User: The target is a helix-turn-helix transcriptional regulator from Alkalicoccobacillus, possibly just one domain of it.

Target sequence: MYQITEPETPFAQFLSQHEITQQRMANMCGVSRETVRRLCKEDREPSVRSARRIIITLQDMDYKVDFDTFWDL

Starting antibody Fv, with heavy (HC) and light (LC) chains each numbered sequentially: VH: EVQLVESGGGLVQPGGSLRLSCAASGFLIEDYFMSWVRQAPGKGLEWVSVIKFDDETKYADSVKGRFTISRHNSKNTLYLQMNSLRAEDTAVYYCARYNLAFDVWGQGTTVTVSS VL: DIVMTQSPSFLSASVGDRVTITCRASQGIGYNLAWYQQKPGKAPKLLIYAADDLQSGVPSRFSGSGSGTEFTLTISSLQPEDFATYYCQQSYYGPPYTFGQGTKLEIK

Folding the sequences together gives this model.
């Protein structure tokens, strides 16, 4: 039985739904492309600093998101 | 070097019109939210308008219907068209780049609305 | 609109003092708070974004803290060049962006 690829994280689903590339997200919020890539593939919480930057950036774009939109508290 | 340079300020009568320009260098304005922020003499900072990546625009209530923000991406230039000017629009107008905060500012251009 | 209220509006302090400026938001704004310094006749300069992130090139004597409705800017050892007006600014869910009324810092 072949393993289905990693389930898409809520953050990855959001970026895909709104057509935001990982590179654009990284540029807008001042975190590395690798950090964005990891957050898209792994069900892990970001660092406090990265989370703040990501959430602020998306709220600046008028998306109604908070930390618990993407990550368990 | 990242730089913003405003121009087009001056003296204008109430009810008049004026167009401000902001030339950007060292980055592409199409990659950022771009804003105008003003400061009346002796007063604090007041946000005026923003243009977003997709050319969606937002305005402070005090200028809605009178001011129009726009940009010309191939000239890398931001504009503010100001119509129906009032005395309370008298201020230094700053062009500012928004990226998590207003991280790049021009030196401002002065608009004086006086009879 | 989210109202930002700074305290104090005016502050006089000596070189070497620790200075604290407070900014209060009329509703919770998470960490969506920036601090600016403005000297007479000059454009504002970004000091702190995201409540406590120091902007590149800003001296480490500047620091930010707080979340929700109350935020502070601290200058750990005041220098003569820190003589300026300081503004906080919120960006919670984008525009309208609102600034505090400013805090004028004078050196005794």
């Amino acid at each position: 039985m072949y393993q289905i690829t990693e389930p898409e994280t809520p953050f990855a689903q959001f970026l895909s739904q709104h057509e935001i590339t990982q590179q654009r997200m990284a540029n807008m919020c001042g975190v590395s492309r690798e950090t964005v890539r990891r957050l898209c593939k792994e069900d892990r919480e970001p660092s406090v600093r990265s989370a703040r930057r990501i959430i602020i950036t998306l709220q600046d774009m008028d998306y109604k998101v908070d930390f618990d939109t993407f990550w368990d508290l | 070097e990242v730089q913003l340079v405003e121009s087009g300020g001056g003296l204008v009568q109430p009810g008049g019109s004026l167009r401000l320009s902001c030339a950007a260098s060292g980055f592409l304005i199409e990659d950022y939210f771009m804003s105008w922020v003003r400061q009346a003499p002796g007063k604090g900072l007041e946000w005026v308008s923003v243009i977003k990546f997709d050319d969606e625009t937002k305005y402070a209530d005090s200028v809605k219907g009178r001011f129009t923000i726009s940009r010309h991406n191939s000239k890398n230039t931001l504009y503010l068209q100001m119509n129906s000017l009032r005395a309370e629009d008298t201020a230094v107008y700053y062009c500012a780049r928004y990226n998590l905060a207003f991280d790049v500012w021009g030196q401002g251009t002065t608009v004086t609305v006086s009879s | 609109d989210i109202v930002m209220t700074q305290s104090p509006s005016f502050l006089s302090a000596s070189v070497g003092d620790r200075v604290t400026i407070t900014c209060r938001a009329s509703q919770g704004i998470g960490y969506n708070l920036a601090w600016y310094q403005q000297k007479p006749g000059k454009a504002p300069k970004l000091l702190i974004y995201a409540a406590d992130d120091l902007q590149s090139g800003v001296p480490s004597r500047f620091s930010g803290s707080g979340s929700g409705t109350e935020f502070t800017l601290t200058i750990s050892s005041l220098q003569p060049e820190d003589f300026a007006t300081y503004y906080c600014q919120q960006s919670y869910y984008g525009p309208p962006y609102t600034f505090g009324q400013g805090t004028k810092l004078e050196i005794k």

All structures and binding outcomes here are computed from predicted complexes, not measured.

In the model, does LC D53W+S91R tighten or loosen the complex?

Advisor: It loosens the modelled complex, so the starting design remains the incumbent, the best so far. LC D53 forms salt bridges with target R49 and R53, which tryptophan cannot do, and LC R91 adds bulk near target I56 and D60. The variant has no reliable placement, so neither explanation can be checked.

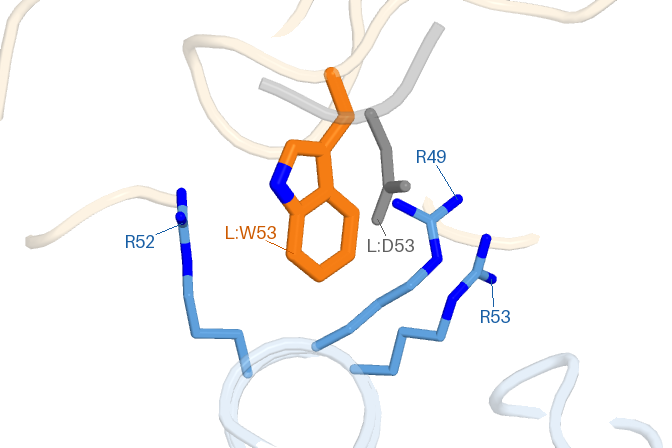
LC D53W near target R49, R52 and R53, with the old side chain gray, the new one orange and target residues blue. Throughout, dashed lines are the polar contacts of just the one model drawn; the discussion ignores those that don't recur across predictions.

User: With HC N99Q and LC Y31W+A50E, is the binder predicted to become less sticky?

Advisor: No, it is predicted to be far stickier, and this becomes the incumbent. The longer HC Q99 hydrogen-bonds to the backbone of target N27 and rests against G30. LC W31 keeps the tyrosine's contact with target R52 and adds I56. LC E50 lies against target R53 and I56, with a backbone hydrogen bond to R52, bringing an acid to a basic patch. HC D31 also gains a salt bridge with target R24. No single mutation can take the credit.

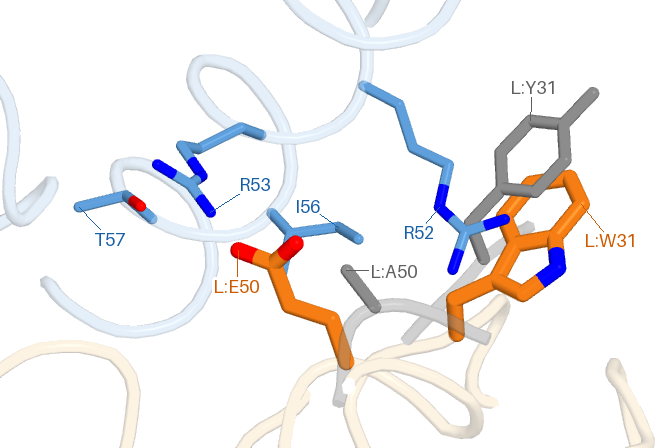
LC A50E+Y31W beside target R52, R53, I56 and T57.

User: Does HC F53L+L100S with LC S91N weaken or strengthen the modelled association?

Advisor: It greatly weakens it in the model, and the incumbent stays. HC F53 covers target R24, M28 and M61, HC L100 sits against C29 and R53, and LC S91 hydrogen-bonds to D60. Shrinking two hydrophobic side chains may remove needed packing, but the variant's position is too uncertain to tell.

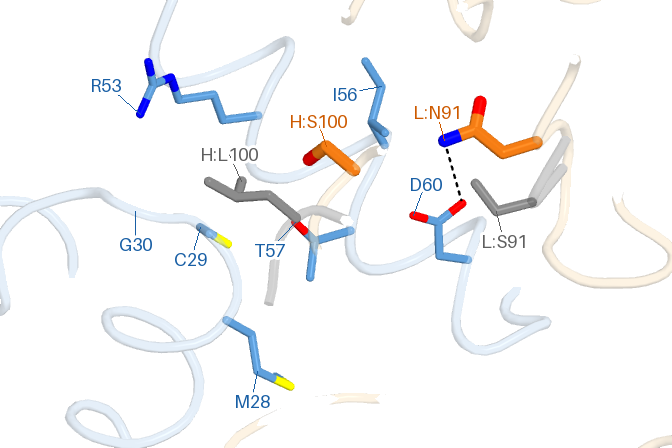
HC L100S and LC S91N near target M28, C29, R53 and D60.

User: Does HC F33L+F53W with LC Y49D tighten or loosen the predicted complex?

Advisor: It loosens the predicted complex and is dropped. HC W53 adds contact with target I20, but HC L33 retains only M61 of the two methionines the phenylalanine touches. LC D49, in the framework, gives up the tyrosine's hydrogen bond to target R53, and HC K52 loses its salt bridge with D62. These losses probably outweigh the gains.

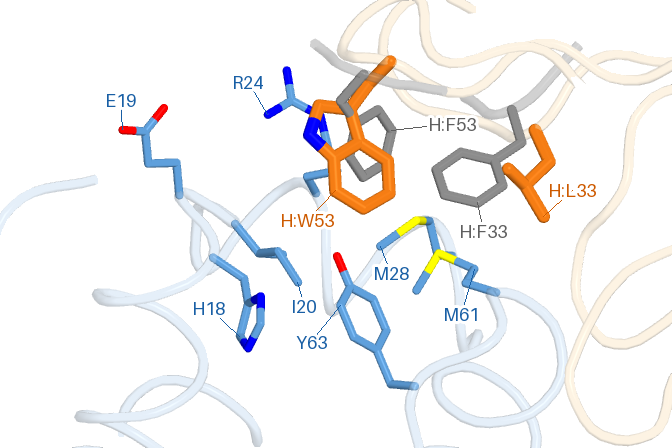
HC F53W+F33L beside target I20, R24, M28 and M61.

User: Would HC E30D with LC Y49F+Y92V make the binder less sticky?

Advisor: Yes, much less sticky by prediction, so the incumbent holds. HC D30 gains a salt bridge with target R24. However, LC F49 lacks the hydroxyl that bonds to target R53, and the small LC V92 loses the tyrosine's contact with Q59. LC W31 also leaves target I56. The light-chain losses are a plausible cause.

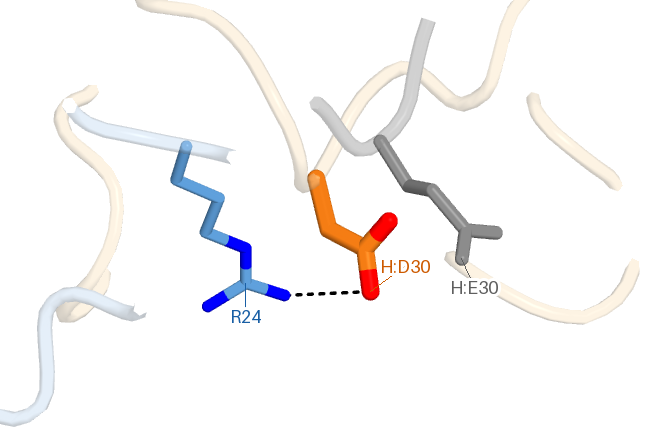
HC E30D next to target R24.

User: Is HC F53Y with LC N32R+Y93W expected to weaken or strengthen the association?

Advisor: It is expected to weaken it sharply and is set aside. HC Y53 keeps the phenylalanine's partners. LC R32 trades hydrogen bonds to target Q59 and D60 for a salt bridge with D60, while LC W93 loses a backbone hydrogen bond to Q59. HC F33 and Y98 both leave target M28. The new charge pair apparently cannot compensate.

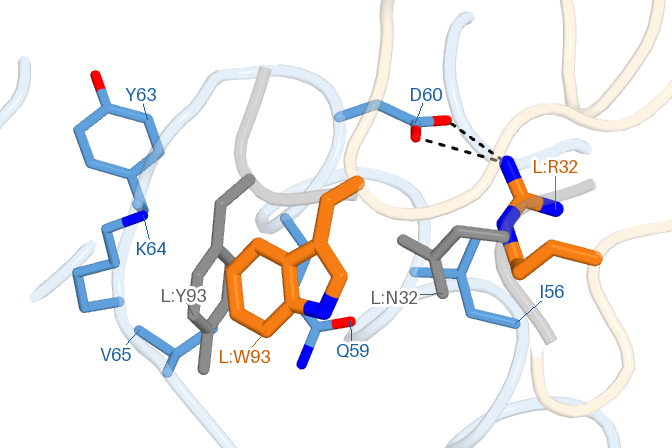
LC Y93W+N32R near target I56, Q59, D60 and K64.

User: Does LC S91D+Y92L+G94A tighten or loosen the computed complex?

Advisor: It loosens the computed complex greatly, leaving the incumbent in place. No dependable binding geometry emerges. LC D91 puts an acid where serine hydrogen-bonds to target D60, which could cause repulsion. The other mutations remove a ring that contacts target Q59 and a flexible glycine that bonds to its backbone.

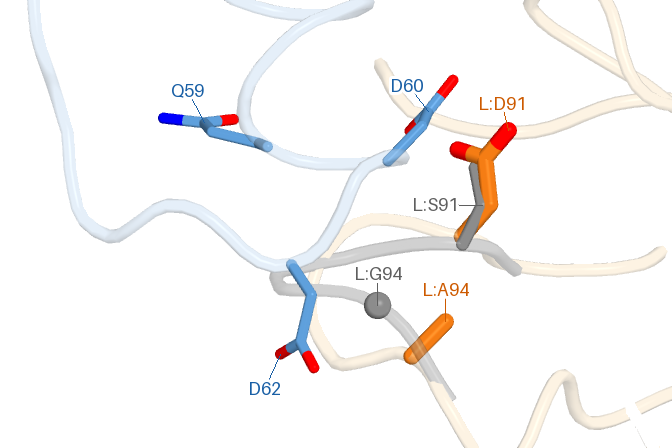
LC G94A+S91D laid onto the earlier design's pose, near target Q59, D60 and D62.

User: Does stickiness fall with HC D31S+L100M and LC P95K?

Advisor: Yes, predicted stickiness falls steeply, and nothing carries forward. HC S31 cannot keep the salt bridge with target R24. HC M100 reshapes the side chain against target C29 and R53, and LC K95 replaces a rigid proline beside D62. The model cannot place this variant with confidence, so the cause stays open.

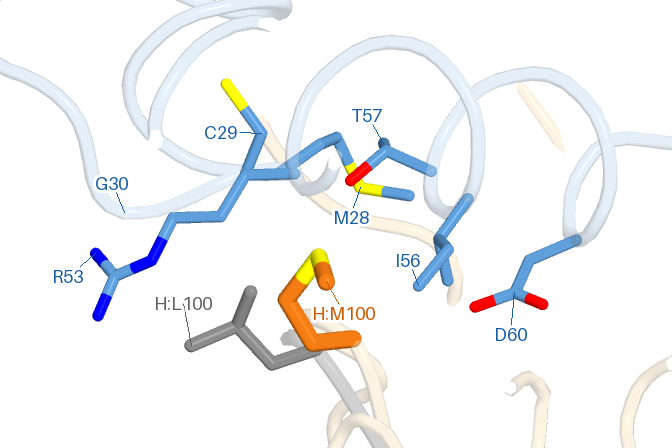
HC L100M near target M28, C29, G30 and R53.

User: Does HC K52Y+F53P weaken or strengthen the association?

Advisor: It strengthens the predicted association and becomes the incumbent. HC K52's salt bridge with target D62 gives way to a tyrosine that hydrogen-bonds to both the side chain and backbone of D60 while lying against D60 and M61. HC P53 keeps target R24 and M28 but releases M61. Nearby, HC E30 gains a salt bridge with target R24, and HC D31 bonds to N27. The two CDR-H2 mutations may complement each other, with tyrosine taking over M61.

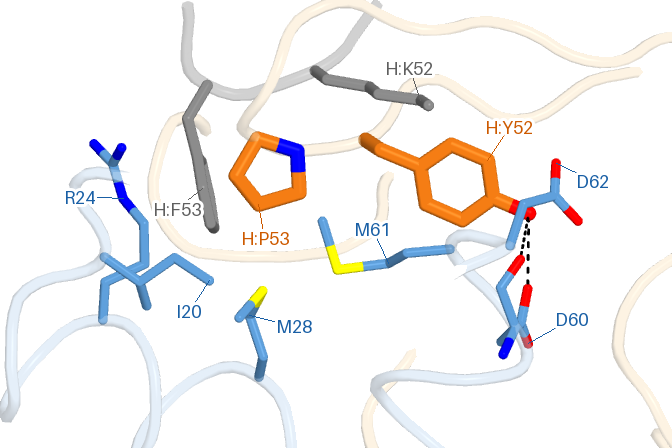
HC F53P+K52Y beside target R24, M28, D60, M61 and D62.

User: In the model, is the complex tighter or looser with HC L28I+E30D?

Advisor: Neither; the modelled complex is about as tight, and the incumbent stays. HC position 28 makes no lasting contact with either side chain. The shorter HC D30 loses the salt bridge with target R24, suggesting that this bridge is dispensable here, perhaps because HC D31 also pairs with that arginine.

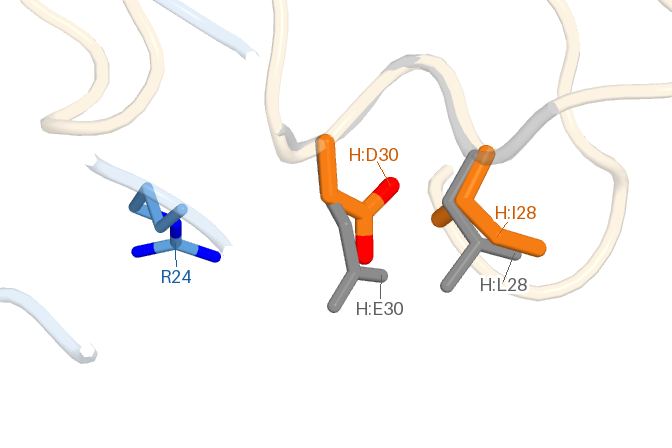
HC E30D+L28I near target R24.

User: With HC Y32F+E56N and LC S91T, does the binder become less sticky?

Advisor: No, the prediction is stickier, making this the incumbent. HC F32 still rests on target N27, without the tyrosine's hydrogen bond. HC N56 and LC T91, previously without steady partners, only graze target D62 and I56, respectively. Elsewhere, HC L100 gains target G30 and LC W31 gains V48, while LC E50 loses a salt bridge with R52. Removing an acid near target D62 might help, but the contacts do not clearly explain the gain.

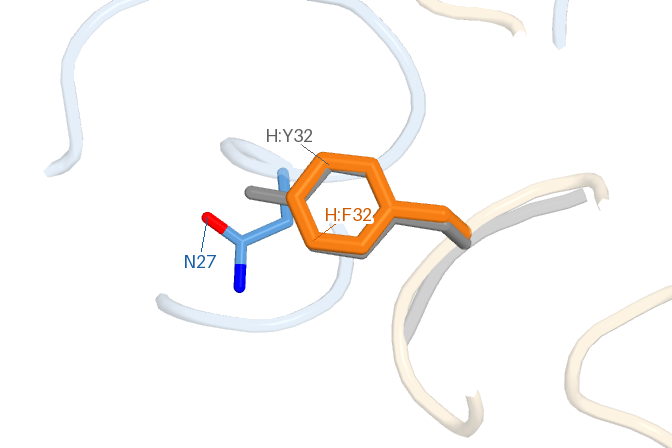
HC Y32F against target N27.

User: Does HC E30W+P53E with LC G30I weaken or strengthen the computed association?

Advisor: It weakens the computed association considerably and is discarded. HC W30 loses the salt bridge with target R24, but HC E53 forms one and reaches M61, and LC I30 gains contact with R52. HC D54 leaves target M61. The contacts alone explain little, though a charge against target M28 and M61 may be costly, as may losing proline's rigidity.

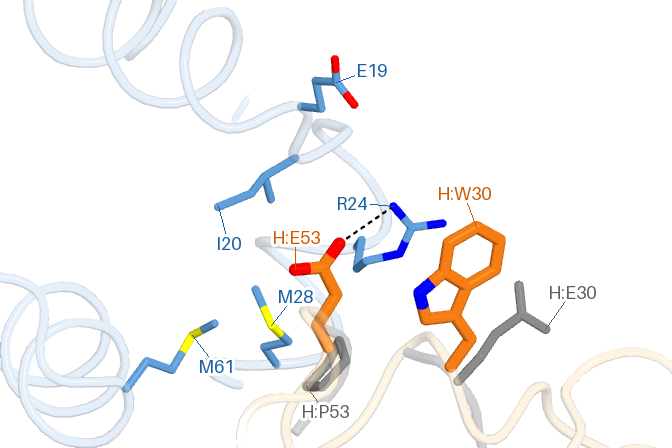
HC P53E+E30W near target R24, M28 and M61.

User: Would LC D52R+G94N+Y97F tighten or loosen the complex?

Advisor: It loosens the modelled complex markedly, so the incumbent remains. LC N94 gains a hydrogen bond to target D62, but LC F97 loses the tyrosine's hydrogen bond and packing with D60, and HC Y52 loses a bond to that same aspartate. LC R52 puts positive charge where aspartate skims target R49, and finds no partner. Poorer engagement of target D60 is a likely contributor.

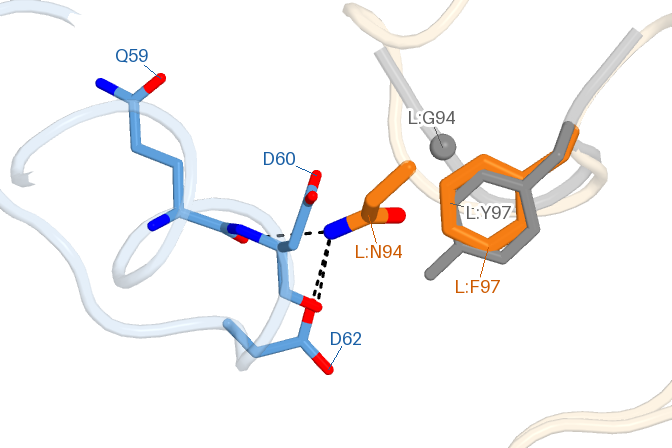
LC G94N+Y97F beside target Q59, D60 and D62.

User: Is the binder less sticky with HC L100E and LC T91A+Y92F?

Advisor: Yes, it is predicted to be far less sticky, and the incumbent stands. HC E100 puts a charge where leucine fits against target G30 and R53, while LC A91 and F92 each remove a hydroxyl near I56. Pairing glutamate with that arginine looks plausible, but the prediction yields no trustworthy arrangement to inspect.

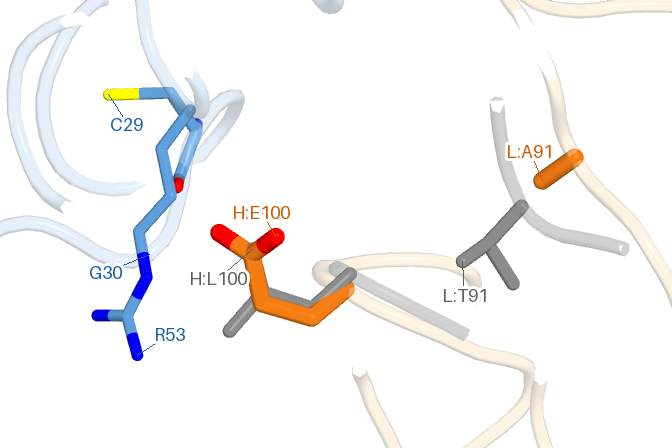
HC L100E and LC T91A laid onto the earlier design's pose, near target C29, G30 and R53.

User: Does HC E30S+Y52W with LC Y97I weaken or strengthen the predicted association?

Advisor: It weakens the predicted association greatly and is not kept. HC W52 still covers target D60 and M61 but loses the tyrosine's hydrogen bonds. LC I97 loses D60 altogether, HC K58 lets go of its backbone, and HC S30 gives up the target R24 salt bridge. This suggests that target D60 needs hydrogen-bond donors as well as cover.

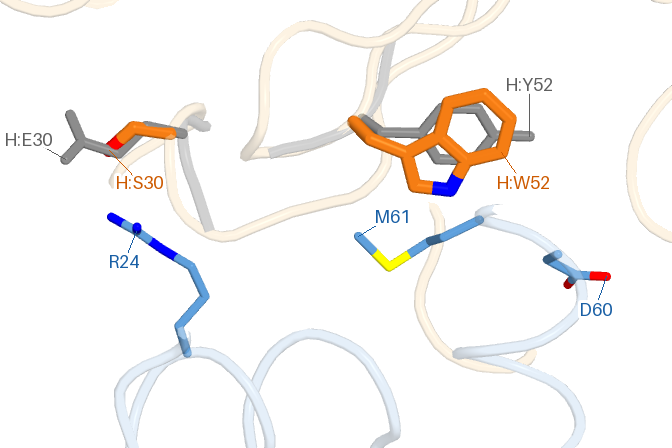
HC Y52W+E30S near target R24, D60 and M61.

User: Does HC F32P with LC Y92S tighten or loosen the modelled complex?

Advisor: It loosens the modelled complex, and the incumbent holds. HC P32 loses the ring's contact with target N27, and LC S92 hardly reaches I56, where tyrosine sits. HC E30 also loses its salt bridge with target R24. Both smaller side chains probably leave useful surface uncovered.

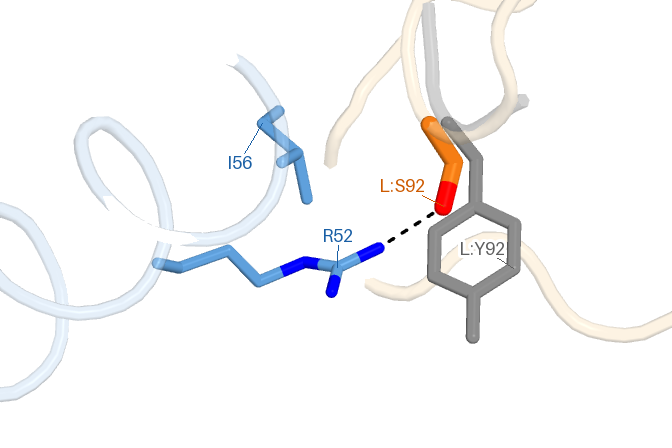
LC Y92S near target R52 and I56.

User: With HC F33L+P53A+L100V, does the binder lose stickiness?

Advisor: Yes, a great deal by prediction, so the incumbent stays. HC F33 spans target M28, T57, D60 and M61, HC P53 meets R24 and M28, and HC L100 meets G30 and R53. All three replacements are smaller and may leave gaps, although the variant has no credible docking position to confirm this.

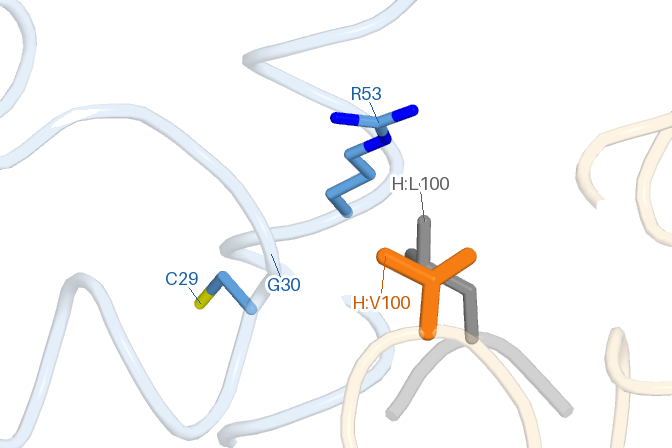
HC L100V near target C29, G30 and R53.

User: Which design is best overall, and what does this target want?

Advisor: The best carries HC Y32F+K52Y+F53P+E56N+N99Q and LC Y31W+A50E+S91T. It is predicted to bind far better than the starting design, with a confidently modelled interface.

Final sequence: VH: EVQLVESGGGLVQPGGSLRLSCAASGFLIEDFFMSWVRQAPGKGLEWVSVIYPDDNTKYADSVKGRFTISRHNSKNTLYLQMNSLRAEDTAVYYCARYQLAFDVWGQGTTVTVSS VL: DIVMTQSPSFLSASVGDRVTITCRASQGIGWNLAWYQQKPGKAPKLLIYEADDLQSGVPSRFSGSGSGTEFTLTISSLQPEDFATYYCQQTYYGPPYTFGQGTKLEIK

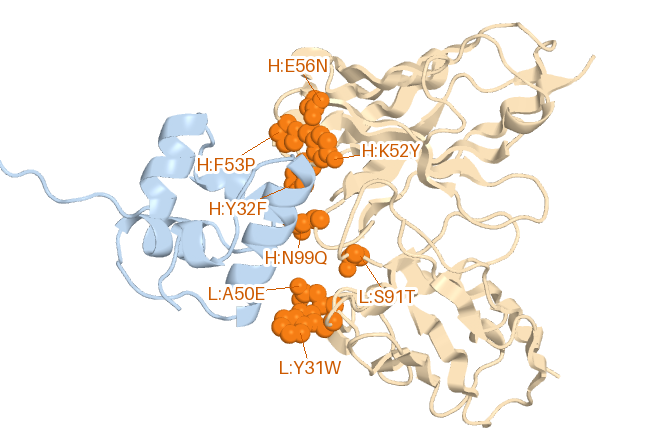
The whole final complex, with the target pale blue, the binder pale orange and side chains that differ from the start as orange spheres.

Because mutations come in groups, preferences at single positions are inferences. The predictions favor hydrophobic cover for target M28 and M61, from HC F33, Y52 and P53, and tyrosine hydroxyls at HC 52 and LC 97 for target D60. HC K58 adds a bond to that residue's backbone and a salt bridge with target D62.

They favor acids facing the target's arginines: HC D31, with the more dispensable E30, for R24, and LC E50 and D53 for the R49 and R53 patch. HC Q99 supplies a hydrogen bond to the backbone of target N27. Aromatic rings suit HC 32 against target N27, LC 31 against V48, R49 and R52, and LC 92 against I56.

The predictions argue against replacing HC L100, since every variant doing so loses a reliable placement, and against large or charged residues at LC 91, where serine and threonine are tolerated. They also disfavor shrinking the aromatic side chains at HC 32, HC 33 and LC 92, or giving up the hydrogen bonds to target D60 for new contacts elsewhere.